A tryptophan, with a bulky ring that can both pack and hydrogen-bond, stands out on a helix of our target, a toxin from Rhizobium. A 90-residue minibinder faces this mostly helical site with its first and fourth helices. Nothing here was measured: all structures and effects on binding are a model's predictions.

Target sequence: MSVKSRSCKLLPKARQDLEAIWRYTFETWSLQQANTYYSELIGCFPELAAGTARGRKVSGIKPDYLALACGSHFIIYKGDAQTLTIIRILHRRMNIAAHL

Starting binder: NEEEEEEVESVKRWLELLIEMIKKISSGPLSKKLQAKVQAILDDLEAGKISFAEVIEKLKELRKEAQGEPDLYETFSVYITTLSYIFSPQ

Each design makes one change to the template, the best binder so far, and is compared with it. The template stays the same unless a change is said to be kept.

## Design 1: E7D

Q: Would you expect E7D to destabilise the binder–target complex?

A: No, stability likely stays the same. The helix 1 glutamate lies against target R15 and forms a salt bridge with it. The shorter aspartate gives up the packing but keeps the bridge.

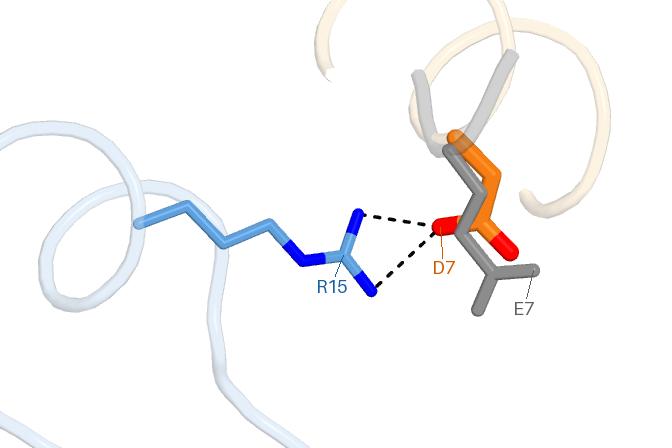
E7D beside target R15, with the old side chain gray, the new one orange and target residues blue. Dashes in these pictures mark polar contacts in a single prediction; the text counts only contacts that most of the models share.

## Design 2: W14E

Q: Any binding benefit from W14E?

A: None. It's a large predicted liability. This helix 1 tryptophan covers target L18, E19 and W22, and with glutamate the binder cannot be placed reliably. Losing a broad ring and adding negative charge near target E19 probably both hurt.

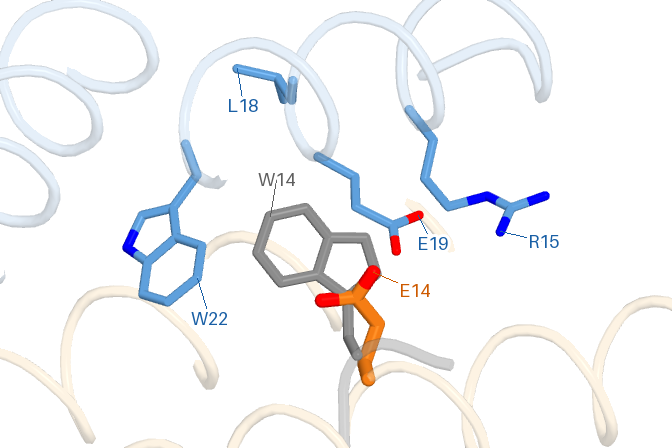
W14E with target R15, L18, E19 and W22.

## Design 3: E7N

Q: Could you help me understand how E7N affects recognition of the target?

A: Predicted recognition looks essentially the same. Neutral asparagine replaces the salt bridge to target R15 with a hydrogen bond, so charge seems optional here.

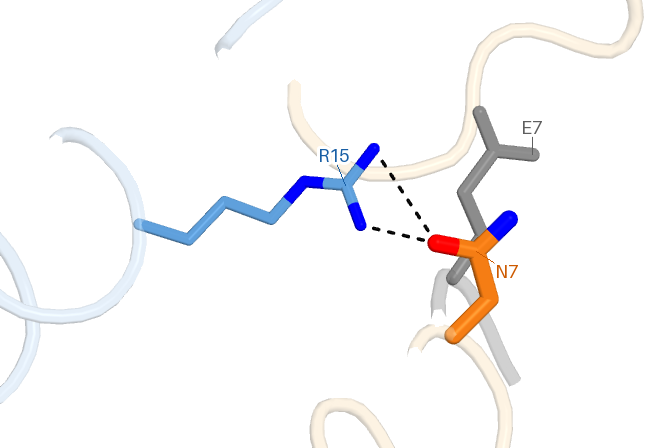
E7N beside target R15.

## Design 4: E20Q

Q: Would you expect E20Q to destabilise the complex?

A: No, stability is likely unchanged. The helix 1 glutamate only grazes target R23, and glutamine makes no lasting contact, so there seems little to lose.

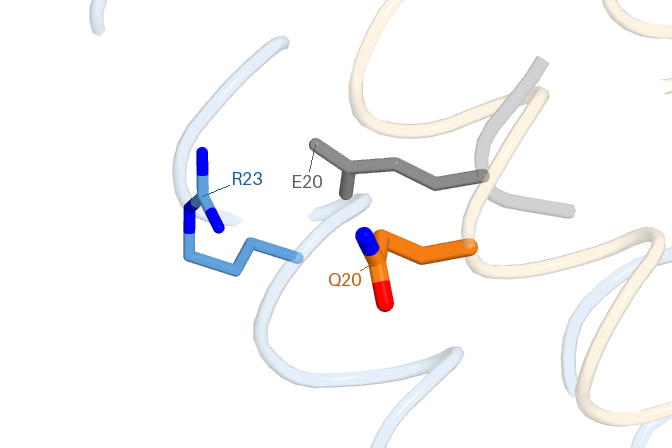
E20Q near target R23.

## Design 5: Y85F

Q: Any binding benefit from Y85F?

A: No benefit and no harm are predicted. The helix 4 tyrosine rests against target C8, I42, F45 and P46. Phenylalanine, lacking the hydroxyl, keeps only P46, while binder I86 picks up target L18, perhaps compensating.

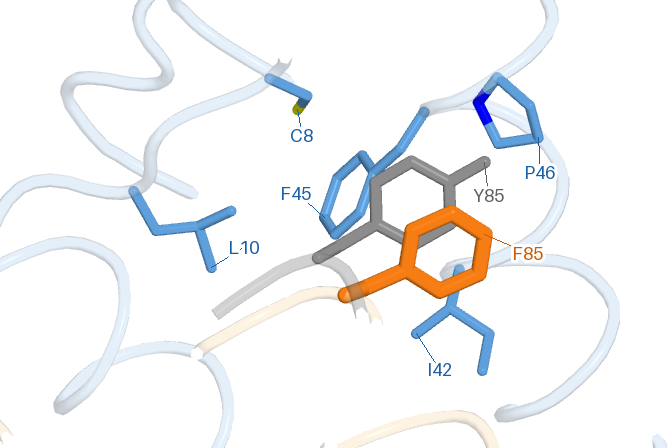
Y85F with target C8, L10, I42, F45 and P46.

## Design 6: V78N

Q: I wonder what V78N does to recognition of the target.

A: Predicted recognition improves, and the change is kept. The helix 4 valine lies against target N35 and Y38. Asparagine still meets Y38, reaches target I42, and hydrogen-bonds to N35's side chain and backbone, plausibly suiting this partly polar patch. Binder D71 also gains a backbone hydrogen bond to target N35, while binder E7 loses its salt bridge.

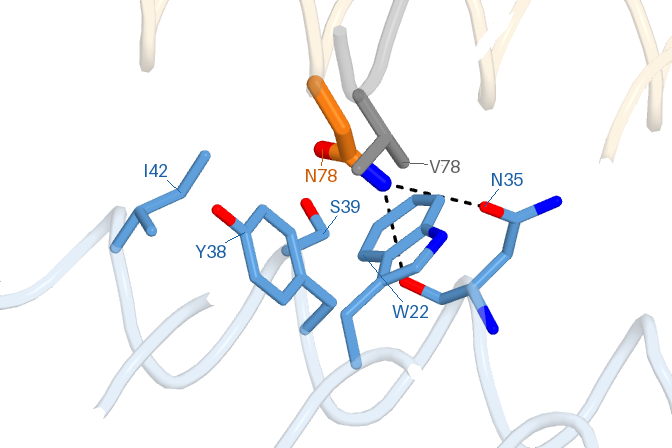
V78N with target W22, N35, Y38, S39 and I42.

## Design 7: I25T

Q: Would you expect I25T to destabilise the complex?

A: No, stability likely holds level. On helix 1, both isoleucine and the smaller, more polar threonine touch target L31, and either seems sufficient.

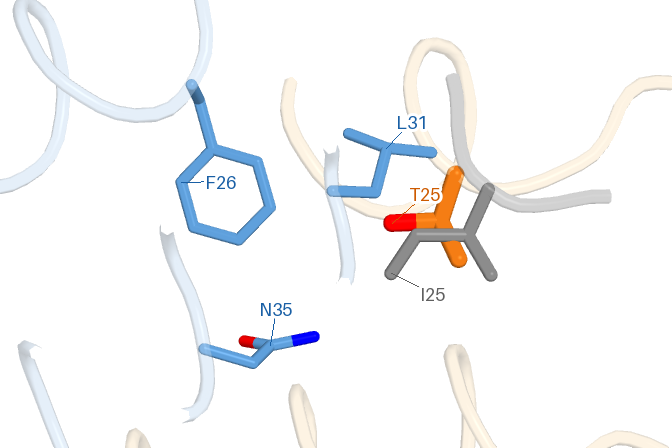
I25T with target F26, L31 and N35.

## Design 8: K24N

Q: Any binding benefit from K24N?

A: None. The predicted harm is large. The helix 1 lysine merely brushes target E27, yet asparagine leaves the binding arrangement uncertain. So light a contact doesn't explain this, though asparagine's poor fit in helices may contribute.

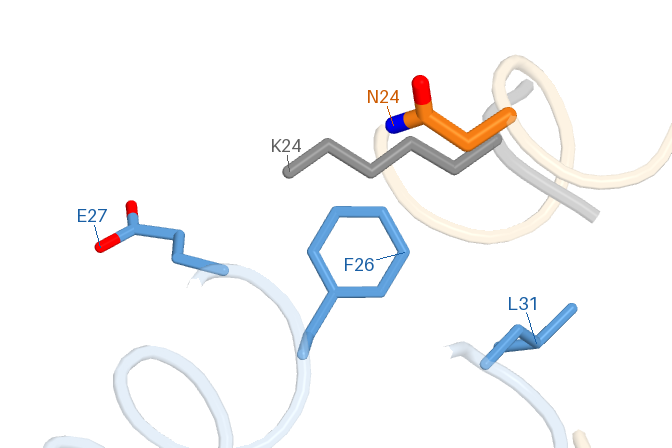
K24N with target F26, E27 and L31.

## Design 9: L17I

Q: How does L17I affect recognition of the target?

A: Predicted recognition suffers. The helix 1 leucine sits against target W22 and R23, whereas isoleucine only skims these and target E19. Binder D71 also loses its hydrogen bond. Branching closer to the backbone probably spoils the fit.

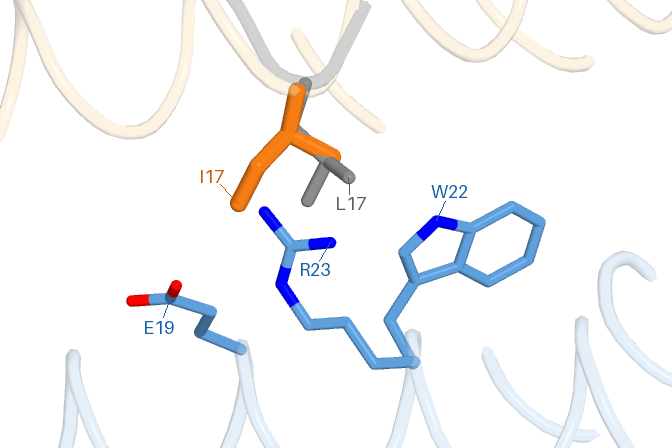
L17I with target E19, W22 and R23.

## Design 10: E6Y

Q: Would you expect E6Y to destabilise the complex?

A: Yes, it is likely destabilised by a wide margin. Glutamate and tyrosine both touch target P12 from helix 1, and binder E7 even regains its salt bridge to target R15. The contacts leave this result unexplained.

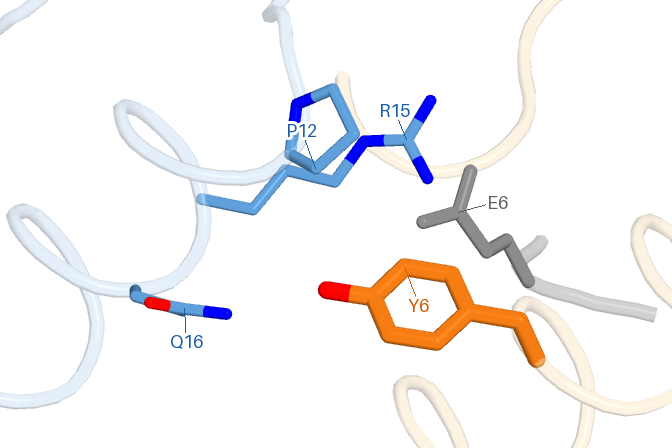
E6Y with target P12, R15 and Q16.

## Design 11: N78L

Q: Any binding benefit from N78L?

A: Neither benefit nor harm is predicted. Leucine cannot make asparagine's hydrogen bonds to target N35, and binder D71 and E74 lose contacts with that residue too. It does nestle among target W22, N35, Y38 and S39, so packing apparently makes up the difference.

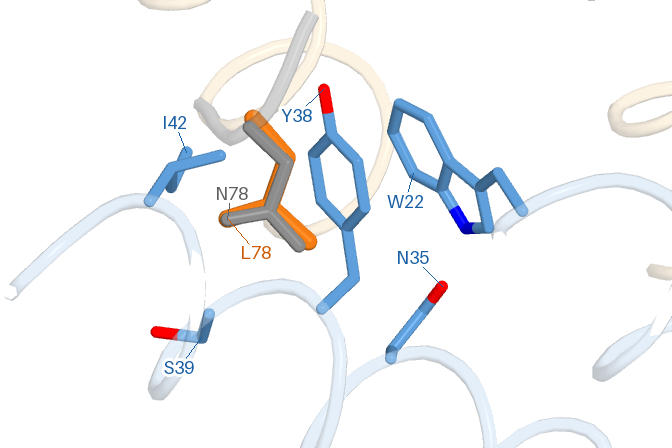
N78L with target W22, N35, Y38, S39 and I42.

## Design 12: P89S

Q: Could you help me understand how P89S affects recognition?

A: Predicted recognition improves, so serine joins the template. Proline, in the binder's end loop, has no lasting target contact, and serine just grazes target K9. Binder E20 loses a salt bridge to target R23. These contacts don't account for the gain, but a more flexible tail might.

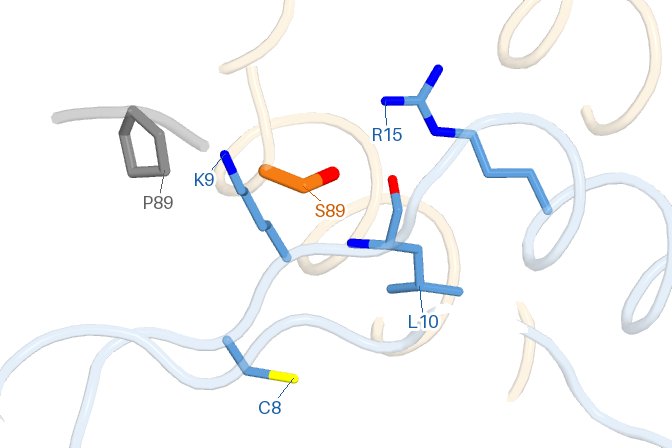
P89S with target C8, K9, L10 and R15, the old binder laid onto the new pose.

## Design 13: E20R

Q: Would you expect E20R to destabilise the complex?

A: Yes, it is likely much less stable. This template's glutamate makes no lasting contact, but arginine brings positive charge close to target R23. Since neutral glutamine was tolerated, repulsion is the probable cause, outweighing new packing on binder helix 4.

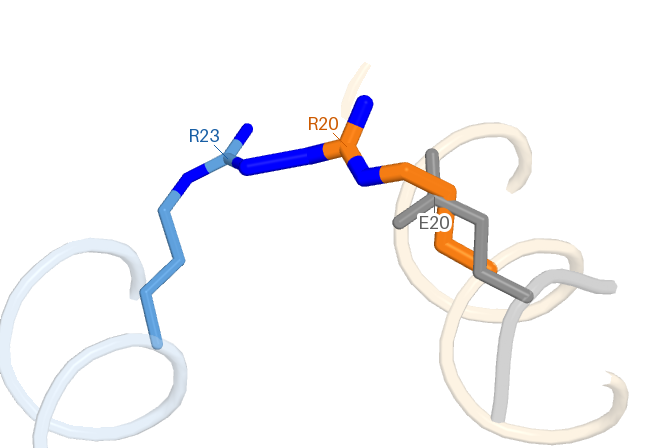
E20R beside target R23.

## Design 14: M21D

Q: Any binding benefit from M21D?

A: None. It's a severe predicted liability. The helix 1 methionine lies across target W22 and F26, and aspartate yields no dependable model of the complex. A short, charged side chain presumably cannot cover those rings.

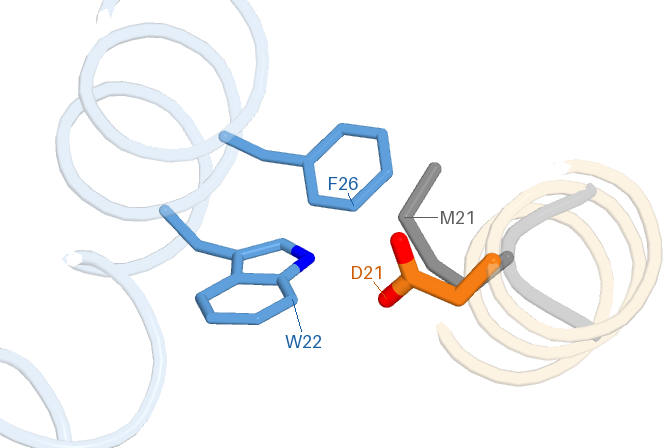
M21D with target W22 and F26, the variant laid onto the earlier design's pose.

## Design 15: N78Q

Q: I wonder how N78Q affects recognition.

A: Predicted recognition suffers badly. Glutamine keeps the hydrogen bond to target N35's backbone and touches target W22, but loses the bond to N35's side chain and the packing with target Y38 and S39. Binder D71 and T75 lose their hydrogen bonds to target N35, and binder T81 leaves target I42. The longer amide seems to match neither asparagine's bonding nor leucine's packing.

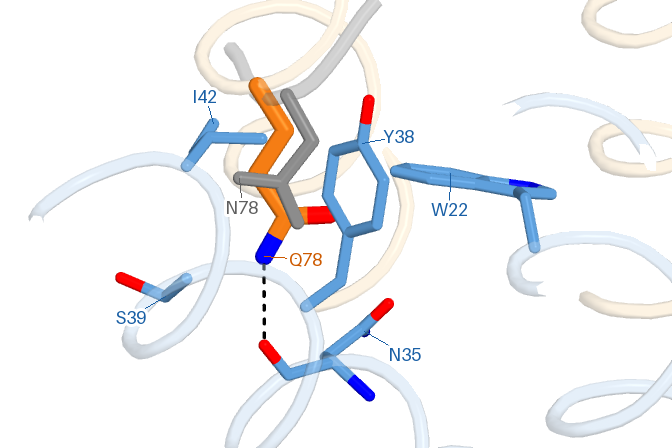
N78Q with target W22, N35, Y38, S39 and I42.

## Design 16: L17E

Q: Would you expect L17E to destabilise the complex?

A: Yes, it is likely greatly destabilised. Leucine rests against target W22 and R23, whereas with glutamate no trustworthy arrangement emerges. The position appears to need a well-shaped nonpolar side chain, despite the positive charge nearby.

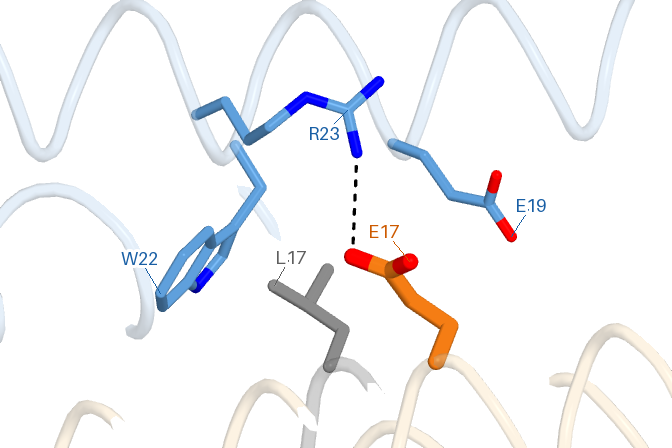
L17E with target E19, W22 and R23.

## Design 17: S10D

Q: Any binding benefit from S10D?

A: None. It's a predicted liability. The helix 1 serine lightly touches target R15, and aspartate forms a salt bridge with it. Elsewhere, binder N78 trades packing for a hydrogen bond at target S39, and binder D71 loses its bond to target N35. The bridge may not repay the cost of taking charged groups out of water.

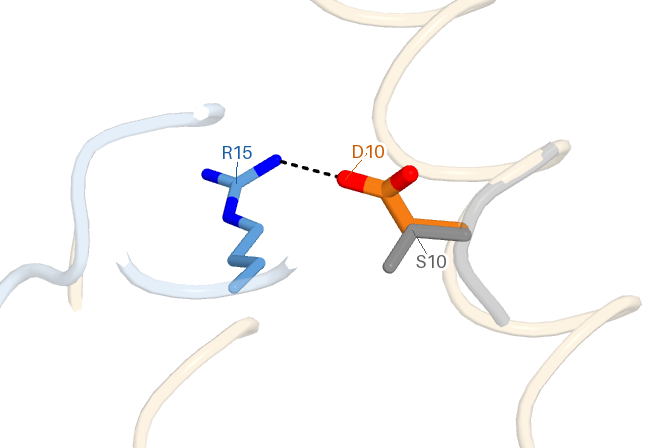
S10D beside target R15.

## Design 18: S89V

Q: What does S89V do to recognition of the target?

A: Predicted recognition suffers. Valine loses serine's faint contact with target K9, and binder W14 slips off target W22, although binder E3 and E20 gain salt bridges. Like proline, valine may restrict the tail, but the contacts give no clear reason.

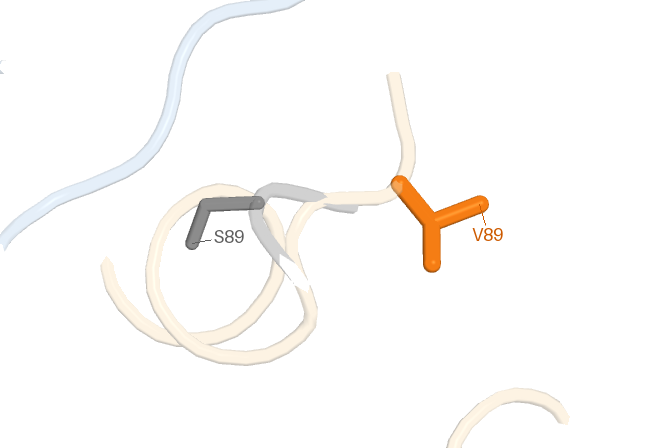
S89V, with the old binder laid onto the new pose and no target residue close enough to draw.

## Design 19: M21F

Q: Would you expect M21F to destabilise the complex?

A: No, it is likely stabilised by a wide margin, and the change is kept. Phenylalanine retains methionine's contacts with target W22 and F26 and adds target R23, a flat ring plausibly suiting both the aromatics and the arginine. Binder S10 now packs and hydrogen-bonds with target R15, and binder E3 forms a salt bridge with target K9, though binder W14 leaves target W22.

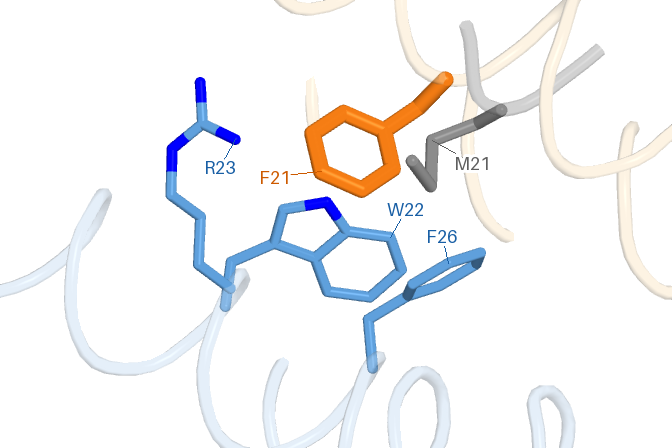
M21F with target W22, R23 and F26.

## What this target wants

The best design combines V78N, P89S and M21F. It is predicted to bind far better than the starting binder, with a confidently modelled interface.

Final binder: NEEEEEEVESVKRWLELLIEFIKKISSGPLSKKLQAKVQAILDDLEAGKISFAEVIEKLKELRKEAQGEPDLYETFSNYITTLSYIFSSQ

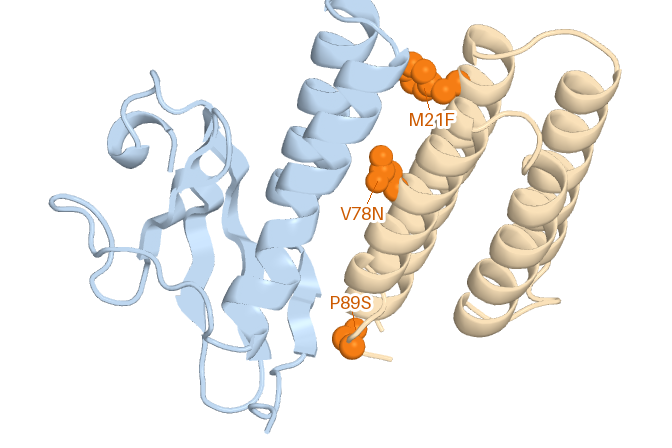
The final complex, with the target pale blue, the binder pale orange and side chains that differ from the start as orange spheres.

The predictions favor nonpolar cover from binder helix 1 over the target stretch from L18 to F26: tryptophan at binder position 14, leucine at 17 and phenylalanine at 21. Acidic residues at any of these are heavily penalised, and even isoleucine at 17 falls short.

On helix 4, they favor asparagine at 78 to hydrogen-bond with target N35, or leucine to pack there, over valine or glutamine. In the final model, binder T75, Y79 and T82 also hydrogen-bond to target N35, W22 and Y38 respectively, and binder Y85 meets the target strand at C8 and L10, though these contacts were not tested in that design. In the tail, serine is preferred at 89 over proline or valine.

Binder positions 7, 25 and 85 tolerate the conservative changes tried. The predictions argue against arginine at 20, facing target R23, and against aspartate at 10 despite its salt bridge. They also favor keeping binder E6 and K24, for reasons the contacts leave open.